# Substitutions in a nanobody against a bacterial AMP-binding enzyme domain

The target was a bacterial AMP-binding enzyme C-terminal domain-containing protein.

Target sequence: MKRNCMITSEEWLEHPGSVGRSVPPFTAKILDEAGQPVPANTEGQLYFEDATGRGVVYHNDPEKSAAAHIAPGVFTLGEIAYMDEDGYVYITDRFSDMIVSGGVNIYPAEAEQVLIDHPDILDVACIGIPHPEMGEELKAMVILKDNREDAEAAAIIAFCRSKLSHYKCPRTVDFVDDLGRNTMGKINKRKLRAPFWEGHTD

Starting nanobody (the binder), numbered sequentially along the chain: EVQLQASGGGLVQAGGSLRLSCAASRSLSRFLIMGWYRQAPGKQRELVASISSFGLIYYPDSVKGRFAISRDNAENTVYLQMNSLKPEDTAVYYCNTFRGVDDIFWGQGTQVTVSS

The predicted pose of the binder on its target:
């Protein structure tokens, strides 16, 4: 599979956390839920357009190769991202980790980016858990900073609601010791949410 | 893990119409791309229609203007309306869903036969 984006070590120092800029013949696009380009620094669905029309090809699997495309050469890997003014791409969520509450799509990173600024929070991951009427609700899994044992879920939720629309904020908060970050700093959210989904259709 | 049930195939005279249905075991909002493909004997499976989560629709030239893909979120079903059918449209038709490189699901096929 060809590289869709590239970043040098020097670029990464100036753009930490980026996967780089798209490399010809690929063009990265960040699209909203209506399929329209979003402004710089706005999250959306990451798509690639390959000018050659080949797109992504899986060895000896033409059916898998076709399934990733919405048109010849236009494909996605199932990622949510934003692009800065210089064209650097930052992957923030996986599409499969999107929370659907009452038919409304919620991307975990929106709440996470607000909550990480809370003075008592060391680390946070937002996940979707079952809700009998809404399908899912947003739960924040929070690691507290040392000496913050008296932090309350209600105060954390209120902090989020002061900065973000209420439907995008957690309905519940669990305090945990570990989020299961790997050596790359990534969380396997499927694993994190799995205990809440036992006995449910995800 | 996702189950897709394709139906609506059959025998139809040239110039006729059929409507295929693909019922999903999960909400359609969970998928980035849903597609209809066909495979005639001795040929590679080919895309005939796709619809993205945001409603972007694609048709290859061979079916453009004759086929229409749509979805019904309340019924978790994607449809393929096939009009002005030709004998060369004869194939087994398959639907699929995509939500990531390791989350691609295919339904069983439904036979469409167009008599001349």
């Amino acid at each position: 599979m060809k590289r869709n984006c590239m970043i040098t070590s020097e670029e990464w120092l100036e753009h930490p956390g980026s996967v780089g800029r798209s490399v010809p013949p690929f063009t990265a696009k960040i699209l909203d839920e209506a399929g329209q380009p979003v402004p710089a620094n706005t999250e959306g669905q990451l798509y690639f357009e390959d000018a050659t029309g080949r797109g992504v090809v899986y060895h000896n699997d033409p059916e898998k190769s076709a399934a990733a495309h919405i048109a010849p050469g236009v494909f996605t890997l199932g990622e949510i991202a934003y692009m800065d003014e210089d064209g650097y791409v930052y992957i923030t969520d996986r599409f499969s980790d999107m929370i659907v509450s009452g038919g409304v799509n919620i991307y975990p990173a929106e709440a996470e980016q607000v909550l990480i600024d809370h003075p008592d929070i060391l680390d946070v991951a937002c996940i979707g858990i079952p809700h009998p009427e809404m399908g899912e609700e947003l739960k924040a899994m929070v690691i507290l900073k040392d000496n913050r044992e008296d932090a309350e879920a209600a105060a954390i939720i209120a902090f989020c609601r002061s900065k973000l629309s209420h439907y995008k904020c957690p309905r519940t908060v669990d305090f945990v010791d570990d989020l299961g970050r790997n050596t790359m700093g990534k969380i396997n959210k499927r694993k994190l949410r799995a205990p809440f989904w036992e006995g449910h259709t995800d | 893990e996702v189950q897709l049930q394709a139906s609506g195939g059959g025998l139809v005279q040239a110039g006729g119409s059929l409507r295929l249905s693909c019922a999903a075991s999960r909400s359609l909002s969970r998928f980035l791309i849903m597609g209809w493909y066909r495979q005639a004997p001795g040929k590679q499976r080919e895309l005939v229609a796709s619809i993205s989560s945001f409603g972007l629709i694609y048709y290859p030239d061979s079916v453009k203007g004759r086929f229409a893909i749509s979805r019904d979120n309340a019924e978790n079903t994607v449809y393929l309306q096939m009009n002005s059918l030709k004998p060369e449209d004869t194939a087994v038709y398959y639907c699929n869903t995509f939500r990531g490189v390791d989350d691609i699901f295919w339904g069983q096929g439904t036979q469409v036969t167009v008599s001349s």

All structures and binding outcomes here were computed, not measured.

## Trial 1: I104L

The substitution I104L, in CDR3, left predicted binding on par with the parent sequence and was not kept. Leucine lay against target K64 and A67, just as isoleucine had. This spot seemed to accept either branching pattern in a hydrophobic side chain of that size.

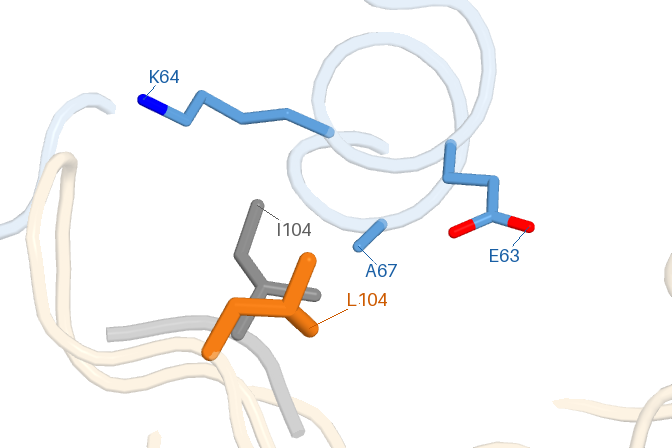
I104L near target E63, K64 and A67, with the old side chain in gray, the new one in orange and target residues in blue. Dashes in these pictures mark polar contacts in a single prediction; some don't hold up in repeat predictions, and the text doesn't count them.

## Trial 2: D103S

Carrying D103S in CDR3, the binder was greatly impaired in predicted binding, so the parent sequence stood. Aspartate had formed a salt bridge with target R190, whereas serine found no stable partner. A short, neutral side chain cannot offset an arginine's charge, which probably explained the loss.

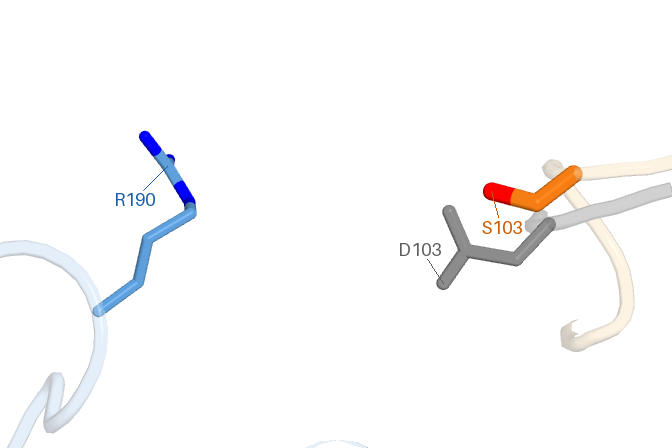
D103S near target R190.

## Trial 3: S53N

Compared with the parent sequence, S53N in CDR2 was computed to bind better, and it was carried forward. Serine had only grazed target Q45, while asparagine hydrogen-bonded to it. The longer side chain, whose amide can both donate and accept hydrogen bonds, plausibly bridged a gap that serine could not.

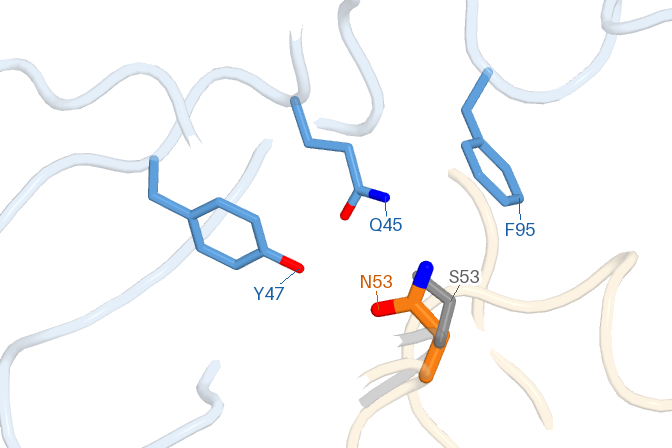
S53N near target Q45, Y47 and F95.

## Trial 4: D103G

When D103G was introduced into CDR3, the predicted verdict was impairment, and aspartate stayed. The salt bridge to target R190 gave way to a faint contact with target K64. Contacts also shifted elsewhere: binder L32 gained target T76, for example, while binder F98 lost it. Glycine and serine both removed the charge and both fared worse, pointing to the salt bridge as the common cause.

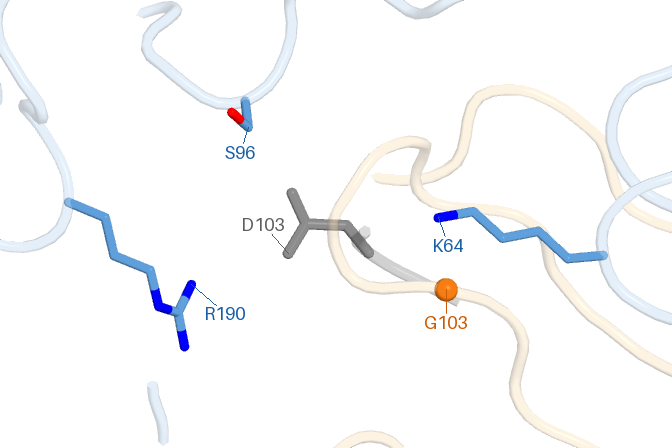
D103G near target K64, S96 and R190.

## Trial 5: R30S

R30S, in CDR1, made the binder about equal to the parent sequence in modelled binding and was not adopted. Arginine had made a salt bridge with target E136, hydrogen-bonded to the backbone of target M98 and rested on target V100. Serine merely brushed target F95, and binder R99 lost its packing on that residue. The contacts did not explain why so much could be given up at no clear cost.

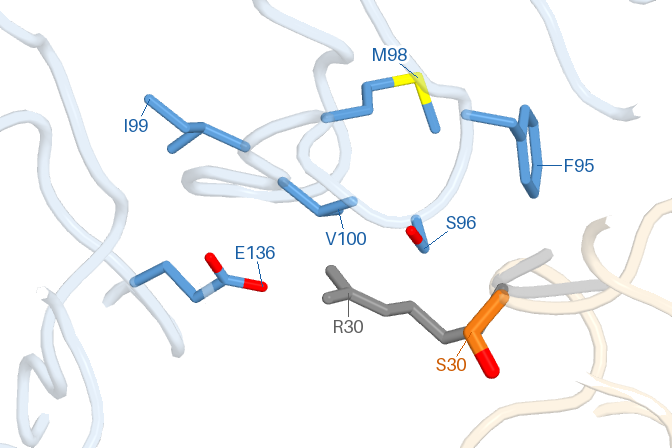
R30S near target F95, S96, M98, I99, V100 and E136.

## Trial 6: Y58N

With Y58N in CDR2, the binder was improved in predicted binding and became the new parent sequence. Tyrosine had packed against target P72, but asparagine only skimmed target I70, A71 and P72. Binder R99 also came away from target F95. Less contact thus accompanied a better result, perhaps because a bulky ring fitted poorly beside this target loop.

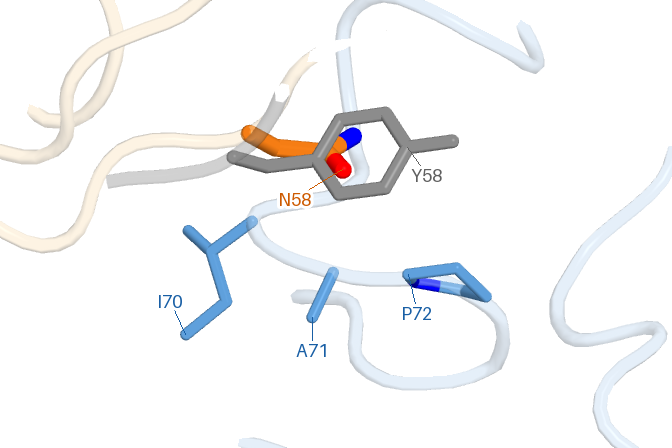
Y58N near target I70, A71 and P72.

## Trial 7: G100K

Against the parent sequence, G100K in CDR3 was computed to bind far worse, and it was discarded. Glycine had sat lightly beside target L77 and G78. Lysine brought a positive charge close to target R94, while binder V101 lost its packing on target L77 and binder I104 lost target A67. Charge repulsion, added bulk and the loss of glycine's backbone freedom could each have unsettled the loop.

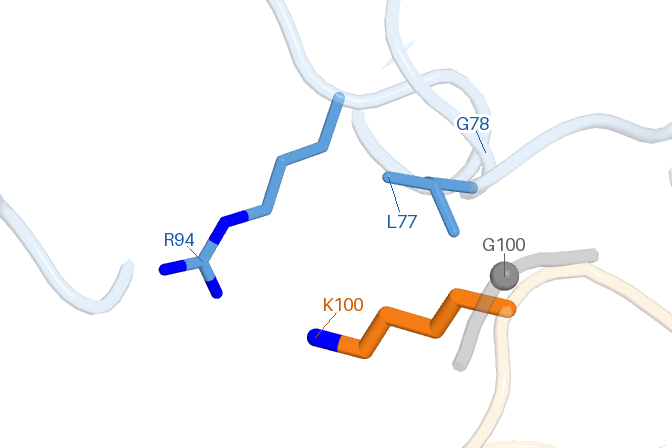
G100K near target L77, G78 and R94.

## Trial 8: F98V

Introducing F98V into CDR3 brought a large predicted impairment, so phenylalanine remained. Its ring had covered target A67, A68 and T76, whereas valine scarcely reached A67. Binder Y37 lost a hydrogen bond to the backbone of target A67, and binder L32 lost target Q45. A new salt bridge between binder D102 and target K64 did not make up the difference. Valine was probably too small to fill the space over the two alanines.

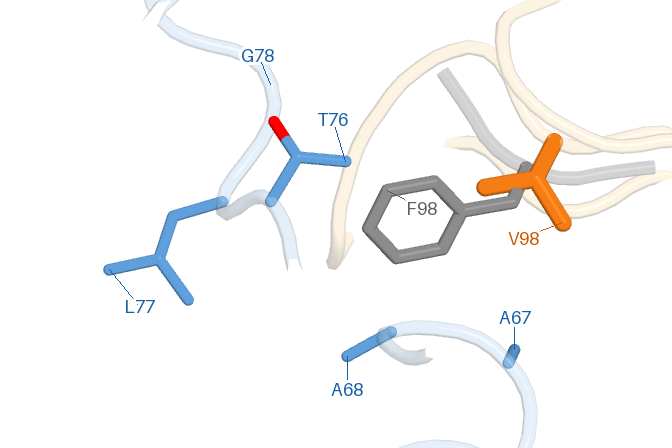
F98V near target A67, A68, T76, L77 and G78.

## Trial 9: L32I

L32I, in CDR1, made the binder inferior to the parent sequence in predicted binding and was dropped. Leucine had nestled against target Q45, G78 and F95. Isoleucine kept F95 but traded the others for target T76, and binder R99 regained target F95. Since the two side chains are isomers, shape was the likely issue: branching closer to the backbone appeared to suit this site less well.

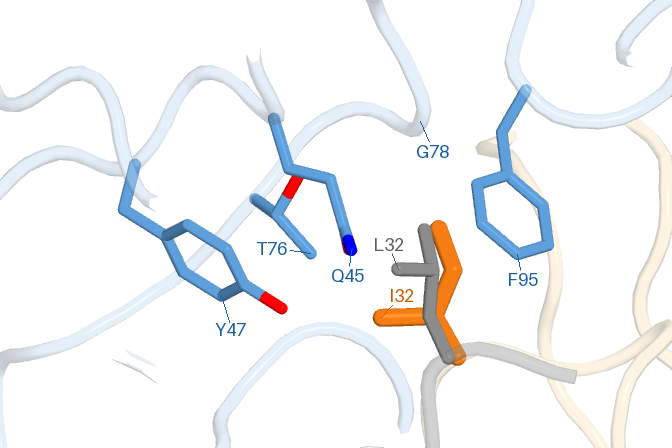
L32I near target Q45, Y47, T76, G78 and F95.

## Trial 10: N58F

Bearing N58F in CDR2, the binder was expected to bind less well than the parent sequence, which was retained. Phenylalanine replaced asparagine's glancing contacts with packing on target P72, and binder R30 lost its hydrogen bond to the backbone of target M98. Both tyrosine and phenylalanine had now trailed asparagine, suggesting that the drawback lay in the ring and not in tyrosine's hydroxyl.

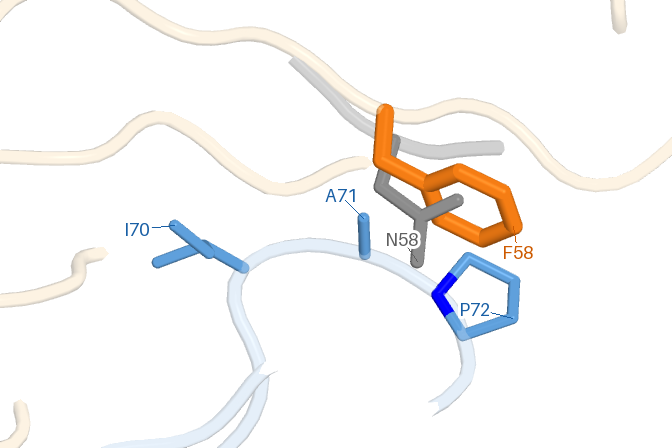
N58F near target I70, A71 and P72.

## Trial 11: I33L

The comparison of I33L, in CDR1, with the parent sequence predicted much weaker binding, and isoleucine was kept. Both side chains packed against target A68, H69 and I70, so the contacts did not account for the drop. Isoleucine's branch next to the backbone may have given a fit that leucine could not reproduce.

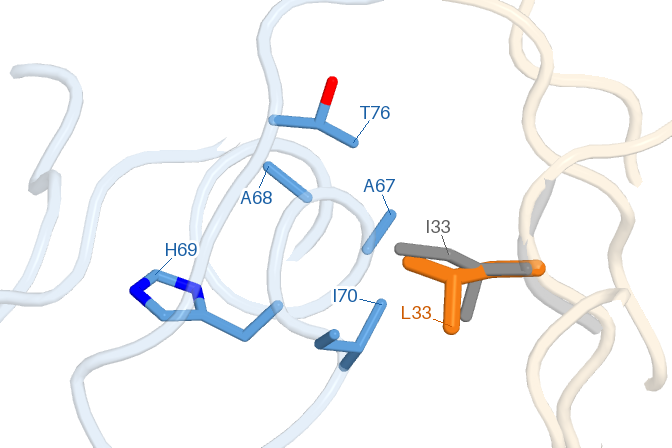
I33L near target A67, A68, H69, I70 and T76.

## Trial 12: I33T

With I33T introduced at the same CDR1 position, the computed verdict was impairment, and the parent sequence stood. Threonine exchanged the packing on target A68, H69 and I70 for a hydrogen bond to the backbone of target A67. Among other shifts, binder F54 gained target E33 and Q45, while binder R45 lost its salt bridge with target E63. Threonine branches like isoleucine but is smaller and polar. Taken with the larger loss for leucine, this suggested that both shape and hydrophobic bulk mattered.

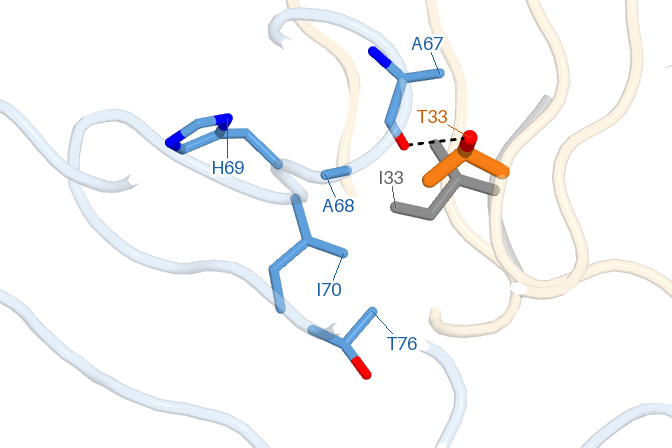
I33T near target A67, A68, H69, I70 and T76.

## Trial 13: L32F/I104V

L32F/I104V, spanning CDR1 and CDR3, made the binder far inferior to the parent sequence in predicted binding, and neither substitution was kept. Binder L32 had lain against target Q45, G78 and F95, and binder I104 against target K64 and A67. The variant could not be placed reliably on the target, leaving its contacts unknown. The larger ring might have crowded one site, or the shorter valine underfilled the other, but the effects could not be separated.

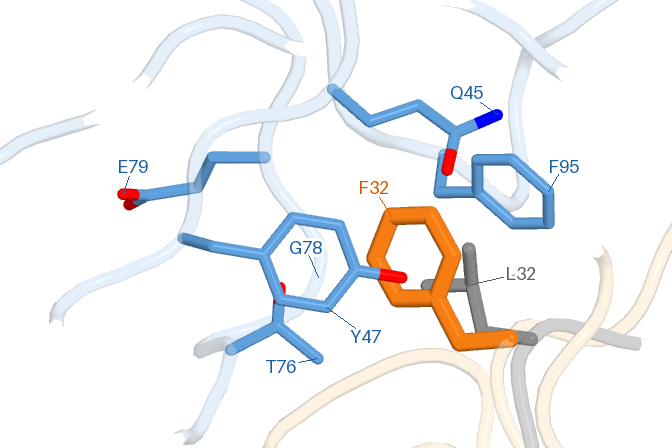
L32F near target Q45, Y47, T76, G78, E79 and F95.

## Trial 14: N96F

Carrying N96F in CDR3, the binder was impaired in modelled binding, so asparagine stayed. It had made only marginal contact with target A67, on which phenylalanine packed. Binder Y37, in the framework, also gained packing and a hydrogen bond to the backbone at target E63. These additions did not explain the decline, though the ring may have been awkward to accommodate at the base of the loop.

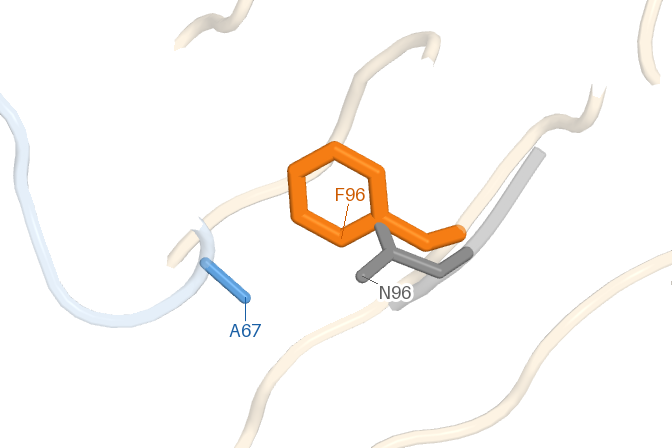
N96F near target A67.

## Trial 15: F98Y/R99S

Relative to the parent sequence, F98Y/R99S in CDR3 was predicted to bind better, and both substitutions were carried forward. Tyrosine preserved the packing on target A67, A68 and T76 and added a hydrogen bond to the backbone of T76. Arginine had leaned on target S96 with its charge near target R190, whereas the neutral serine settled against target F95.

Elsewhere, binder R30 gained a hydrogen bond to the backbone of target S96, binder N53 lost its bond to target Q45, and binder V101 lost contact with target Y58. Either the new hydroxyl or relief from charge repulsion could have helped, and this trial alone could not distinguish them.

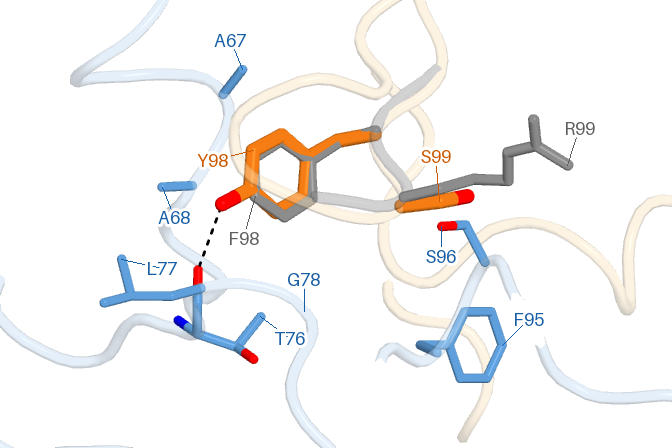
F98Y/R99S near target A67, A68, T76, L77, G78, F95 and S96.

## Trial 16: Y98F

When Y98F was introduced into CDR3, the predicted verdict was essentially no change, and tyrosine was retained. Phenylalanine gave up the hydrogen bond to the backbone of target T76 but still covered target A67, A68 and T76, and it also reached target L77. Because the hydroxyl appeared dispensable, the preceding gain most likely came from R99S, plausibly through removal of a positive charge beside target R190.

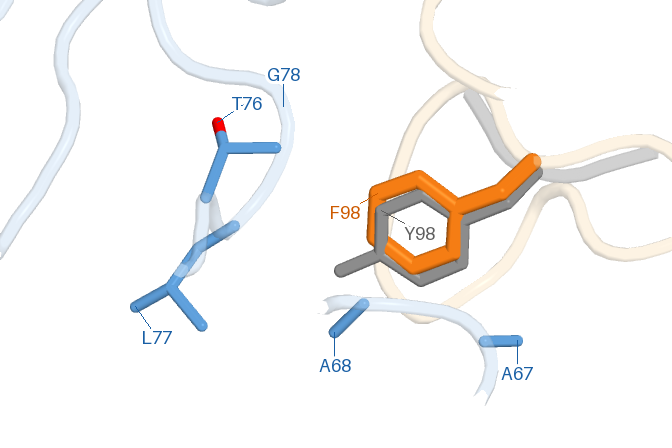
Y98F near target A67, A68, T76, L77 and G78.

## The final design and what the target favors

The best design overall carried S53N/Y58N/F98Y/R99S. It was predicted to bind far better than the starting nanobody, and its interface was modelled with confidence.

Final sequence: EVQLQASGGGLVQAGGSLRLSCAASRSLSRFLIMGWYRQAPGKQRELVASISNFGLINYPDSVKGRFAISRDNAENTVYLQMNSLKPEDTAVYYCNTYSGVDDIFWGQGTQVTVSS

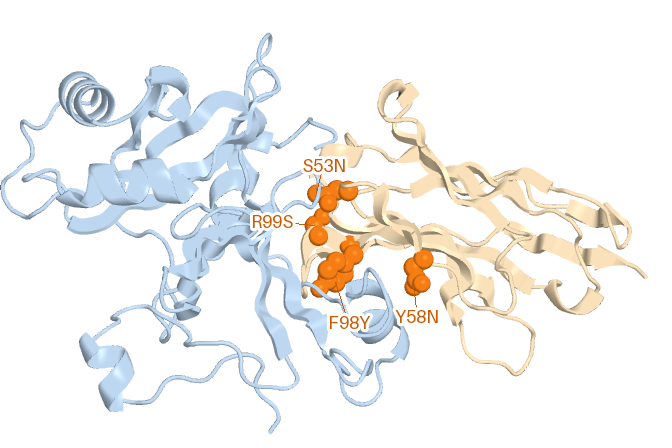
The whole final complex, with the target in pale blue, the binder in pale orange and side chains that differ from the start as orange spheres.

The predictions favored close-fitting hydrophobic side chains along target A67 to I70 and around target T76 and F95. In the binder, that meant an aromatic ring at 98, either phenylalanine or tyrosine, with isoleucine at 33 and leucine at 32. Position 104 accepted isoleucine or leucine. Binder F54 and L56 on target I70, and framework residues Y37, R45 and W106 along the target helix bearing E63, also contributed contacts but were never varied.

Near target R94 and R190, the predictions favored an acidic or neutral binder surface: aspartate at 103, serine at 99 and glycine at 100. In CDR2 they favored asparagine at 53 and 58, although the hydrogen bond from N53 did not persist. Binder R30 mattered less than its contacts implied.

The changes to avoid, by these predictions, were removing the charge at binder 103, placing positive side chains near those target arginines, shrinking the ring at 98 and putting an aromatic ring at 58 or 96. Even swapping leucine and isoleucine was disfavored at 32 and 33, where exact shape seemed to count.